# Reshaping a minibinder against a YhcH/YjgK/YiaL family protein

The target, a YhcH/YjgK/YiaL family protein from Candidatus Colimorpha enterica: MINDRISNSGKYNAVNADFAKVFAFLAGIDGSTALGRYDISDTAYVNVAEGDTVPRSEGRFEAHDIYADIQYMICGREVIDVCDAEGLCVTVDNPAGDIKFLAEPADYAQAYLGEGWFAVLFPGEAHRPMTAPDGIPMHVKKAVAKIKIN

The starting binder, 91 residues long: SKTIREKADIFKSKSREERVQMIKAVRPELTDAELEASVDEADKAIEAIAKQPKDVDENGDAALAFMSSKTKEAAFLISDAVKKYLELENQ

Predicted starting complex, target first:
């Protein structure tokens, strides 16, 4: 897992060719950017959307097998809880959607996303996004990039 | 194949009793109370998709990205239930 500011994204461009392209796109968007899907390459795309953060108890851990996530905060704040997916019980498995949901882990790390911050979540990293940092829901605008790794 | 928005529309078109049986067909191990709770959470997913205009979120993918993970889990349960329902109807 990576958690850093968009101004520091150049450190991670060598992960693969799509990372540099996605980071360049994310650095160029703001609160006026239209909601919807943006195709970056044949193997990478970005969804720009809005939603409300939730108390941690209303979240679920999820993981992906094919795509890595770059989750980027445009407006607002969230916490993303992160752990290894290995050894967790799968509660729902949807291979067509490249998503599985997982039972509560014993321990997890936290990635804090303020405006202009991102987290990279690789395949096999289970994550619970959209947690309100203070437990009080707030409206956010964010981008979720998908980059094919496998 | 059908988008999550299309599947949500099909599921929404069924009576509550039919929606319970559709989920039971893919999750036969669930109790009656768990089935009812799953339909309640599925209704939240349908409402979240419906709040996004089709011309902004044509397939429902952006709505999925920003649901709570609990509600998103129920959206994928709808997807499985509708897929099963359509397979059985085609026989």
């Amino acid at each position: 897992m990576i958690n850093d500011r968009i101004s520091n994204s150049g450190k991670y461009n060598a992960v693969n060719a799509d990372f540099a392209k996605v980071f360049a796109f994310l650095a160029g968007i703001d609160g006026s950017t239209a909601l919807g899907r943006y195709d970056i390459s044949d193997t990478a795309y970005v969804n720009v959307a809005e939603g409300d953060t939730v108390p941690r108890s209303e979240g679920r851990f999820e993981a992906h097998d094919i795509y890595a996530d770059i989750q980027y905060m445009i407006c607002g704040r969230e916490v993303i809880d992160v752990c290894d997916a290995e050894g967790l019980c799968v509660t729902v498995d949807n291979p067509a959607g490249d998503i599985k949901f997982l039972a509560e882990p014993a321990d997890y790390a936290q990635a804090y996303l303020g405006e202009g911050w991102f987290a990279v979540l690789f395949p096999g990293e289970a994550h619970r996004p959209m947690t309100a940092p203070d437990g009080i829901p707030m409206h956010v605008k964010k981008a979720v990039a998908k980059i094919k790794i496998n | 194949s059908k988008t999550i928005r299309e599947k949500a529309d099909i599921f929404k078109s069924k009576s509550r009793e039919e929606r319970v049986q559709m989920i039971k067909a893919v999750r036969p191990e669930l109790t009656d109370a768990e089935l009812e709770a799953s339909v309640d959470e599925a209704d939240k997913a349908i409402e979240a998709i419906a709040k996004q205009p089709k011309d902004v979120d044509e397939n429902g993918d952006a709505a999925l990205a920003f649901m709570s993970s609990k509600t998103k889990e129920a959206a994928f349960l709808i997807s499985d239930a509708v897929k099963k329902y359509l397979e059985l109807e085609n026989q």

The binder lays its fourth helix and the preceding loop against the target. The site mixes charged target residues (R60, E62), polar ones (T91, N94) and hydrophobic ones (V92, I99, F101). All structures and binding effects here are computed, not measured, and may be mistaken.

Each variant is made from the template, the best design so far, and replaces it only if predicted to be better. Changes always refer to the binder.

## 1. V56E and F76Y

Q: Loop residue V56 rests on target L35, and helix residue F76 on target N94, I99 and F101. True or false: V56E with F76Y hardly alters predicted binding.

A: False; predicted binding improves, and both changes enter the template. E56 has no lasting contact, while Y76 keeps the old ring's partners. Tyrosine may suit this partly polar patch, but neither change is tested alone.

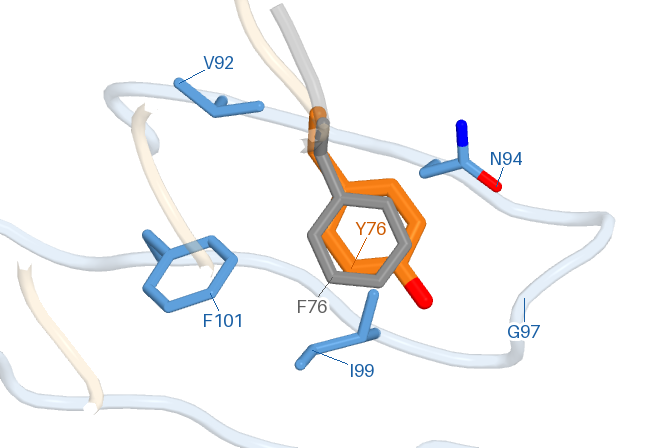
F76Y beside target N94, I99 and F101, with old side chains gray, new ones orange and target residues blue. Throughout, dashed lines are the polar contacts of just the one model drawn; the text follows the consensus of the predictions, so the two can differ.

## 2. D80N

Q: Helix residue D80 now only grazes target V92 and D93. Suppose D80N is introduced: what happens?

A: Predicted binding improves greatly, and N80 joins the template. It hydrogen-bonds to the target's D93 backbone. A compact amide probably fits here while removing a negative charge near D93. Elsewhere, binder D57 and K70 gain salt bridges to target R37 and E58, and binder D61 hydrogen-bonds to target Y45.

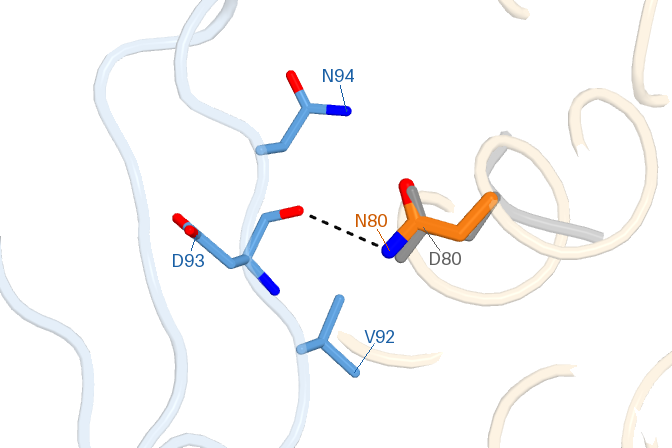
D80N near target V92, D93 and N94.

## 3. E73F and L77I

Q: On the helix, E73 forms a salt bridge with target R60, hydrogen-bonds to T91 and lies against V92 and F101. Binder L77 also meets V92. How does E73F with L77I compare with the template?

A: It falls short in predicted affinity. Both new residues keep the packing, but F73 cannot supply the salt bridge or hydrogen bond, a likely cost. Binder K70 also loses its contacts.

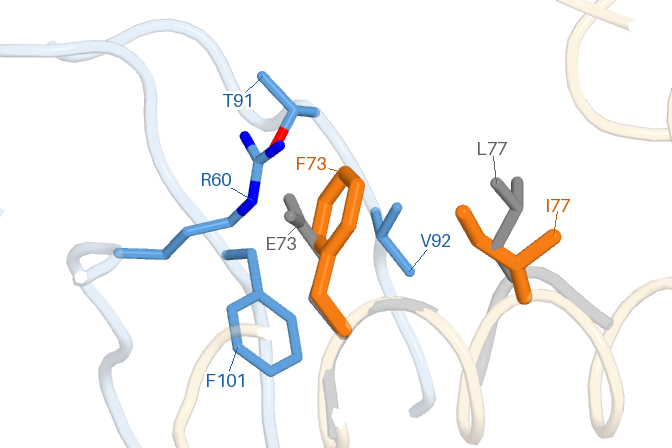
E73F and L77I with target R60, T91, V92 and F101.

## 4. N80H

Q: Binder N80 hydrogen-bonds to the backbone of target D93. Does N80H make a weaker binder?

A: Yes, a much weaker one in the prediction. H80 keeps that bond, so the bond alone is not enough. The bulkier ring may shift the fit, since binder D57 and D61 lose target R37 and Y45.

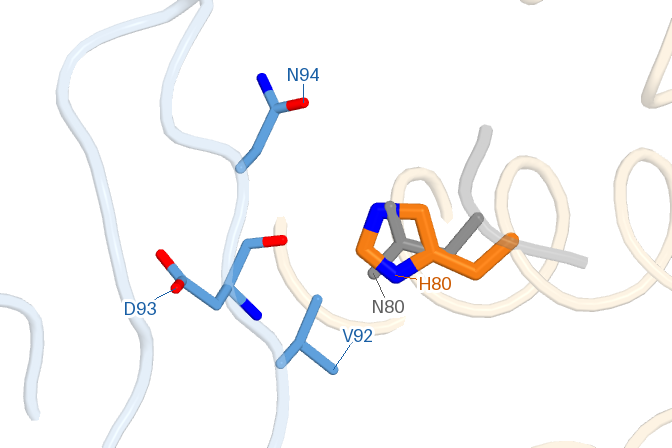
N80H near target V92, D93 and N94.

## 5. S69W

Q: At the start of the helix, S69 nestles against target R60 and hydrogen-bonds to its backbone. True or false: S69W leaves predicted binding much as it is.

A: False; predicted binding deteriorates sharply. The binder can no longer be placed reliably. Tryptophan is probably too large for a spot where a small hydroxyl reaches the target's backbone.

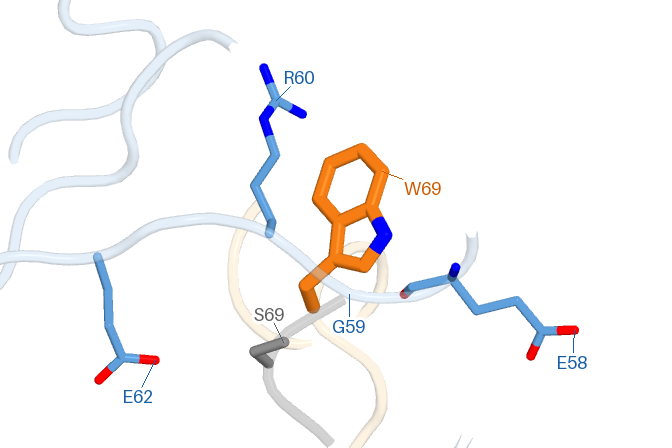
S69W beside target G59, R60 and E62.

## 6. D57N and K70Y

Q: Loop residue D57 pairs with target R37. Helix residue K70 pairs with target E58 and lies along the similarly charged R60. Suppose D57N and K70Y are made: what follows?

A: Binding is expected to weaken. N57 has no stable partner, and Y70 keeps only R60. Both salt bridges disappear, and either loss could be responsible.

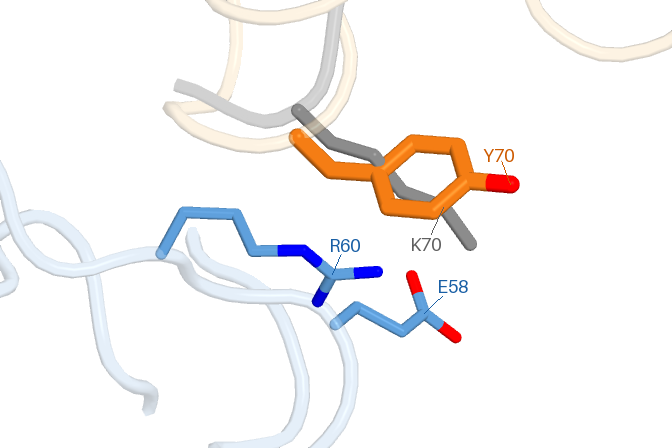
K70Y with target E58 and R60.

## 7. F66K

Q: Loop residue F66 leans on target A49. How does F66K measure up against the template?

A: It matches closely in predicted affinity, so the template stays. K66 finds no regular partner, and binder D57 and D61 lose target R37 and Y45. The aromatic ring appears dispensable.

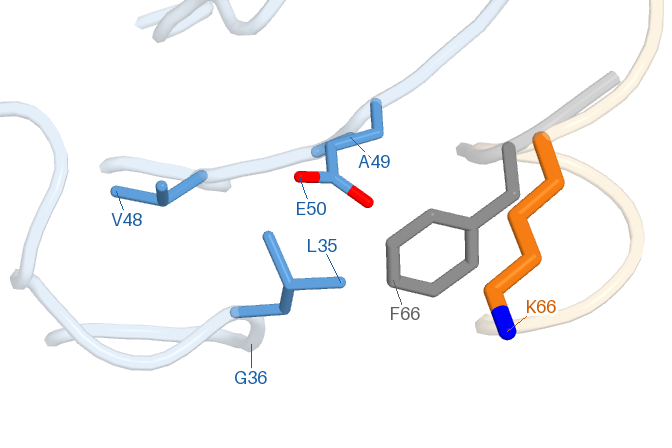
F66K near target L35, A49 and E50.

## 8. Q52L and F66G

Q: In the loop, Q52 has no consistent target contact, and F66 still leans on target A49. Do Q52L and F66G weaken the binder?

A: No, it is predicted to be stronger, and both changes are carried forward. L52 stays unengaged, while G66 brushes target A49 to D52 and M130. Binder D57 loses target R37, and binder D61 moves from target Y45 to I99, near the acidic E62 and D69. Glycine may let the loop resettle, though its effect cannot be separated from that of Q52L.

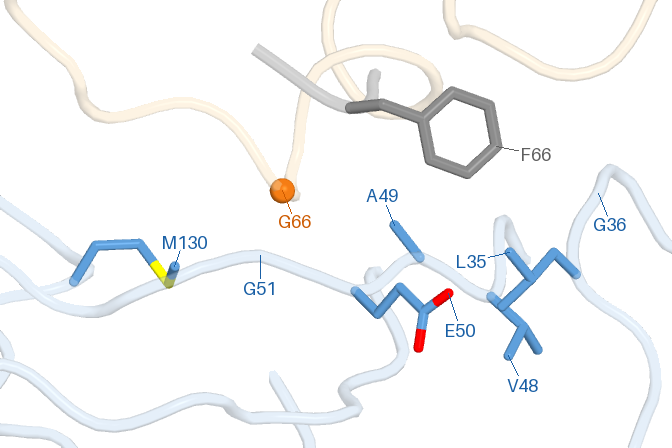
F66G near target A49, E50, G51 and M130.

## 9. E73S and L77N

Q: Binder E73 engages target R60, T91, V92 and F101, and binder L77 covers V92. True or false: E73S with L77N makes little difference to predicted binding.

A: False; predicted binding drops steeply. S73 reaches only F101, and N77 scarcely meets V92. Serine seems too short for the polar partners, and asparagine is a poor match for valine.

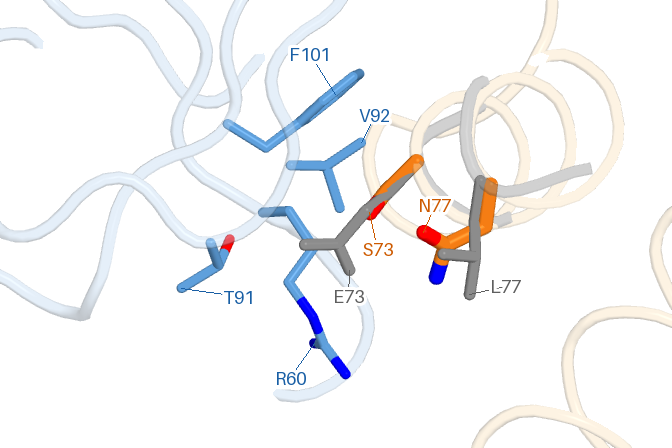
E73S and L77N with target R60, T91, V92 and F101.

## 10. E73K and L77F

Q: Suppose binder E73, the partner of target R60, becomes lysine, while L77, against target V92, becomes phenylalanine. What do E73K and L77F do?

A: Binding is expected to weaken severely, and no dependable pose emerges. Lysine would put a positive charge beside R60, and phenylalanine could crowd V92. Either might unseat the helix.

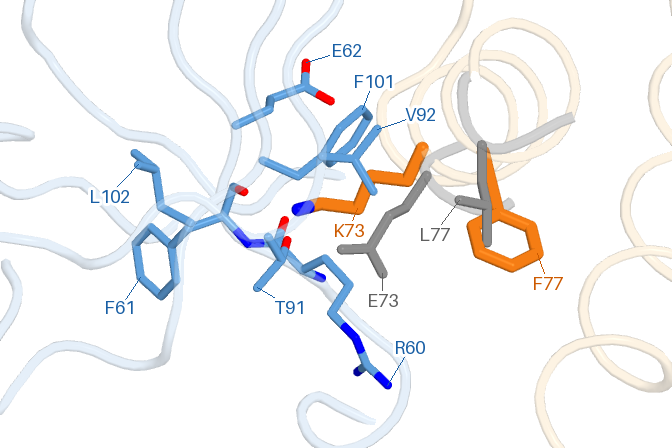
E73K and L77F, laid onto the earlier design's pose, near target R60, V92 and F101.

## 11. S69Q and K72Y

Q: Binder S69 bonds to the target's R60 backbone. Helix residue K72 forms a salt bridge with target E62 and lies on F101. Where does S69Q with K72Y stand against the template?

A: Far below it in predicted affinity, with the binder's placement uncertain. Glutamine may overfill the serine's space, and tyrosine removes the charge facing E62. Their separate effects are unknown.

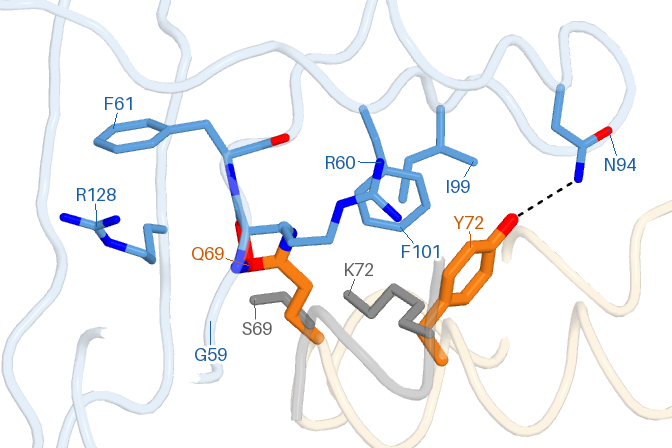
S69Q and K72Y near target R60, I99 and F101.

## 12. S68A and E73D

Q: Loop residue S68 touches target V54, and binder E73 spans target R60, T91, V92 and F101. Do S68A and E73D give a weaker binder?

A: Yes, far weaker as modelled, and the pose shifts. A68 still touches V54. D73 keeps the R60 salt bridge and F101 but loses T91 and V92, and binder R27 loses its bond to the T91 backbone. Reach seems to matter as well as charge, though S68A may contribute.

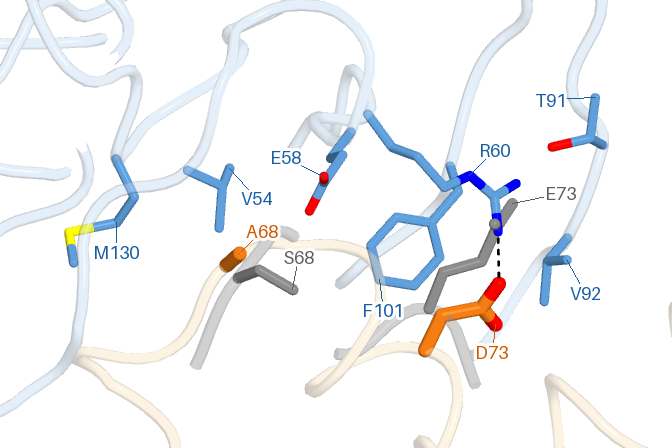
S68A and E73D with target V54, R60, T91 and F101.

## 13. D61Y

Q: Loop residue D61 forms a salt bridge with target K146 and touches I99, close to the target's acidic E62 and D69. True or false: D61Y barely affects predicted binding.

A: False; predicted binding declines. Y61 makes no lasting contact, and binder A62 leaves target N47, V144 and K146. The aspartate's hold on the loop apparently outweighs any repulsion.

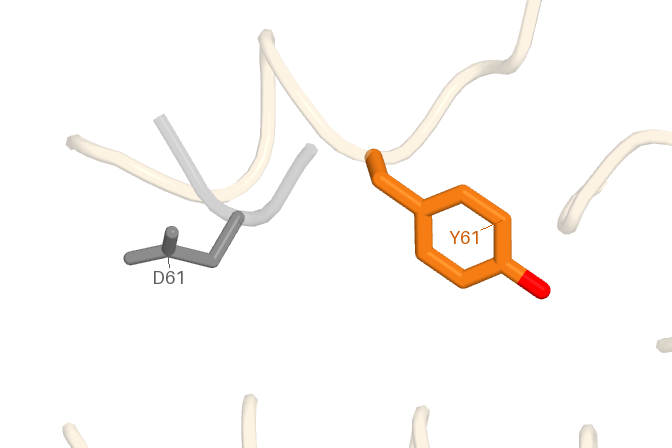
D61Y, with the old binder laid onto the new pose and no target residue close enough to draw.

## 14. K72Q

Q: Binder K72 pairs with target E62 and rests on F101. Suppose it alone changes, as K72Q: what happens?

A: Predicted binding weakens greatly. Q72 keeps F101 but loses E62, and binder D61 leaves target I99. This single change suggests that the positive charge facing E62 is important.

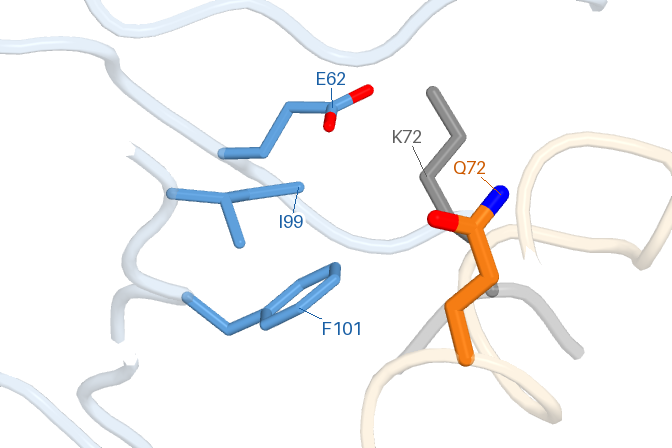
K72Q with target E62, I99 and F101.

## 15. N59L and K70F

Q: Loop residue N59 skims target A96 and G97, and binder K70 lies against target E58 and R60. How does N59L with K70F compare?

A: It trails the template in predicted affinity. L59 skims only G97, and F70 keeps R60 but loses E58. As with tyrosine, a ring seems a poor substitute for lysine, though neither ring is tested alone.

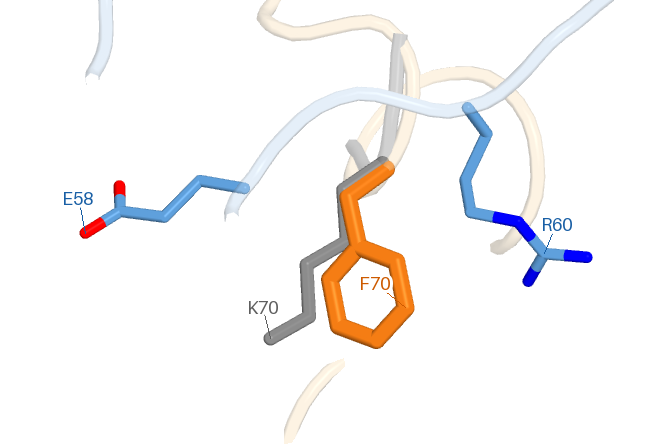
K70F beside target E58 and R60.

## 16. N80L

Q: Binder N80 now hydrogen-bonds to target N94 as well as the D93 backbone. Is N80L a weaker binder?

A: Yes, by a wide predicted margin. L80 is similar in size but cannot hydrogen-bond, and only grazes target V92 and D93. Taken with the aspartate and histidine results, this suggests a need for a small, neutral, polar side chain.

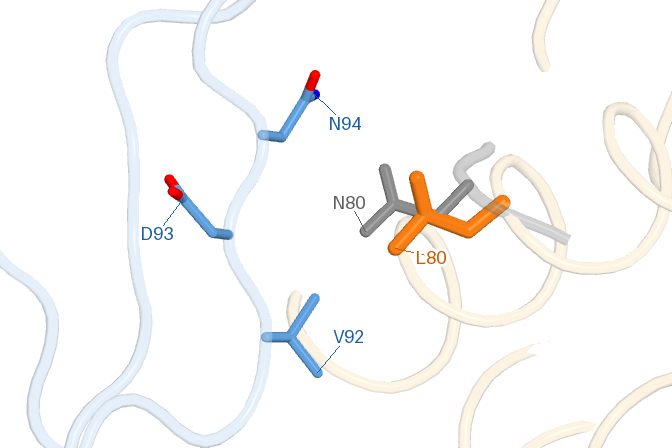
N80L near target V92, D93 and N94.

## 17. S68K and S69D

Q: Binder S68 touches target V54, and binder S69 bonds to the target's R60 backbone. True or false: S68K with S69D leaves predicted binding nearly unchanged.

A: False; predicted binding falls heavily, and the pose moves. K68 keeps V54, but the new aspartate loses R60 and sits on target F101 near E62. Repulsion from E62 is a plausible cause, although S68K may share the blame.

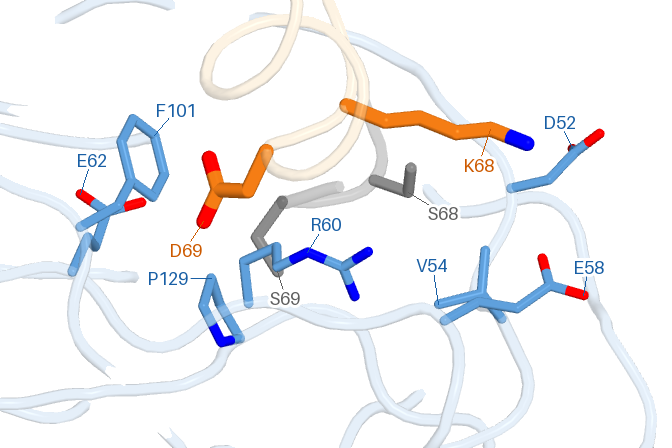
S68K and S69D with target V54, R60, E62 and F101.

## 18. K70R

Q: Binder K70 lies against target E58 and R60. Suppose K70R is made, preserving the charge: what is the effect?

A: Binding is expected to weaken. R70 touches the same residues, so the local contacts do not explain the result. Farther off, binder D61 loses target I99 and binder A65 gains target N47.

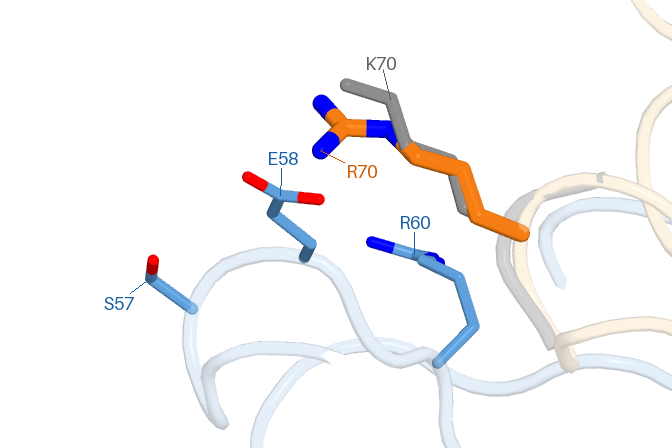
K70R beside target E58 and R60.

## What this target wants

The best design is variant 8, which carries Q52L, V56E, F66G, F76Y and D80N. Its predicted binding is far better than the starting binder's, and its interface is modelled with confidence.

Its sequence: SKTIREKADIFKSKSREERVQMIKAVRPELTDAELEASVDEADKAIEAIAKLPKDEDENGDAALAGMSSKTKEAAYLISNAVKKYLELENQ

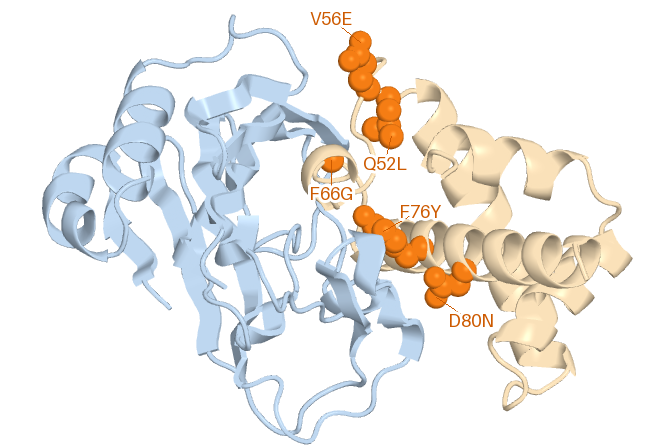
The final complex, with the target pale blue, the binder pale orange and side chains that differ from the start as orange spheres.

The predictions favor an interface carried by the binder's fourth helix. Position 69 suits a small serine that bonds to the target's R60 backbone. Position 72 suits lysine facing target E62, and position 80 asparagine beside target D93 and N94. Glutamate at 73 appears to have the charge and length to reach target R60 and T91, although it is never changed alone.

Around these, the predictions favor lysine at 70, even over arginine. Leucine at 77 covers target V92, and an aromatic ring at 76 covers target I99 and F101. In the loop, aspartate at 61 pairs with target K146, while position 66 needs no large side chain.

The predictions count against bulk at 69, removing the charge at 72, and aspartate, histidine or leucine at 80. With less certainty, because those changes come in pairs, they also disfavor an acid at 69, rings at 70, and shortening, neutralizing or reversing the charge of the side chain at 73.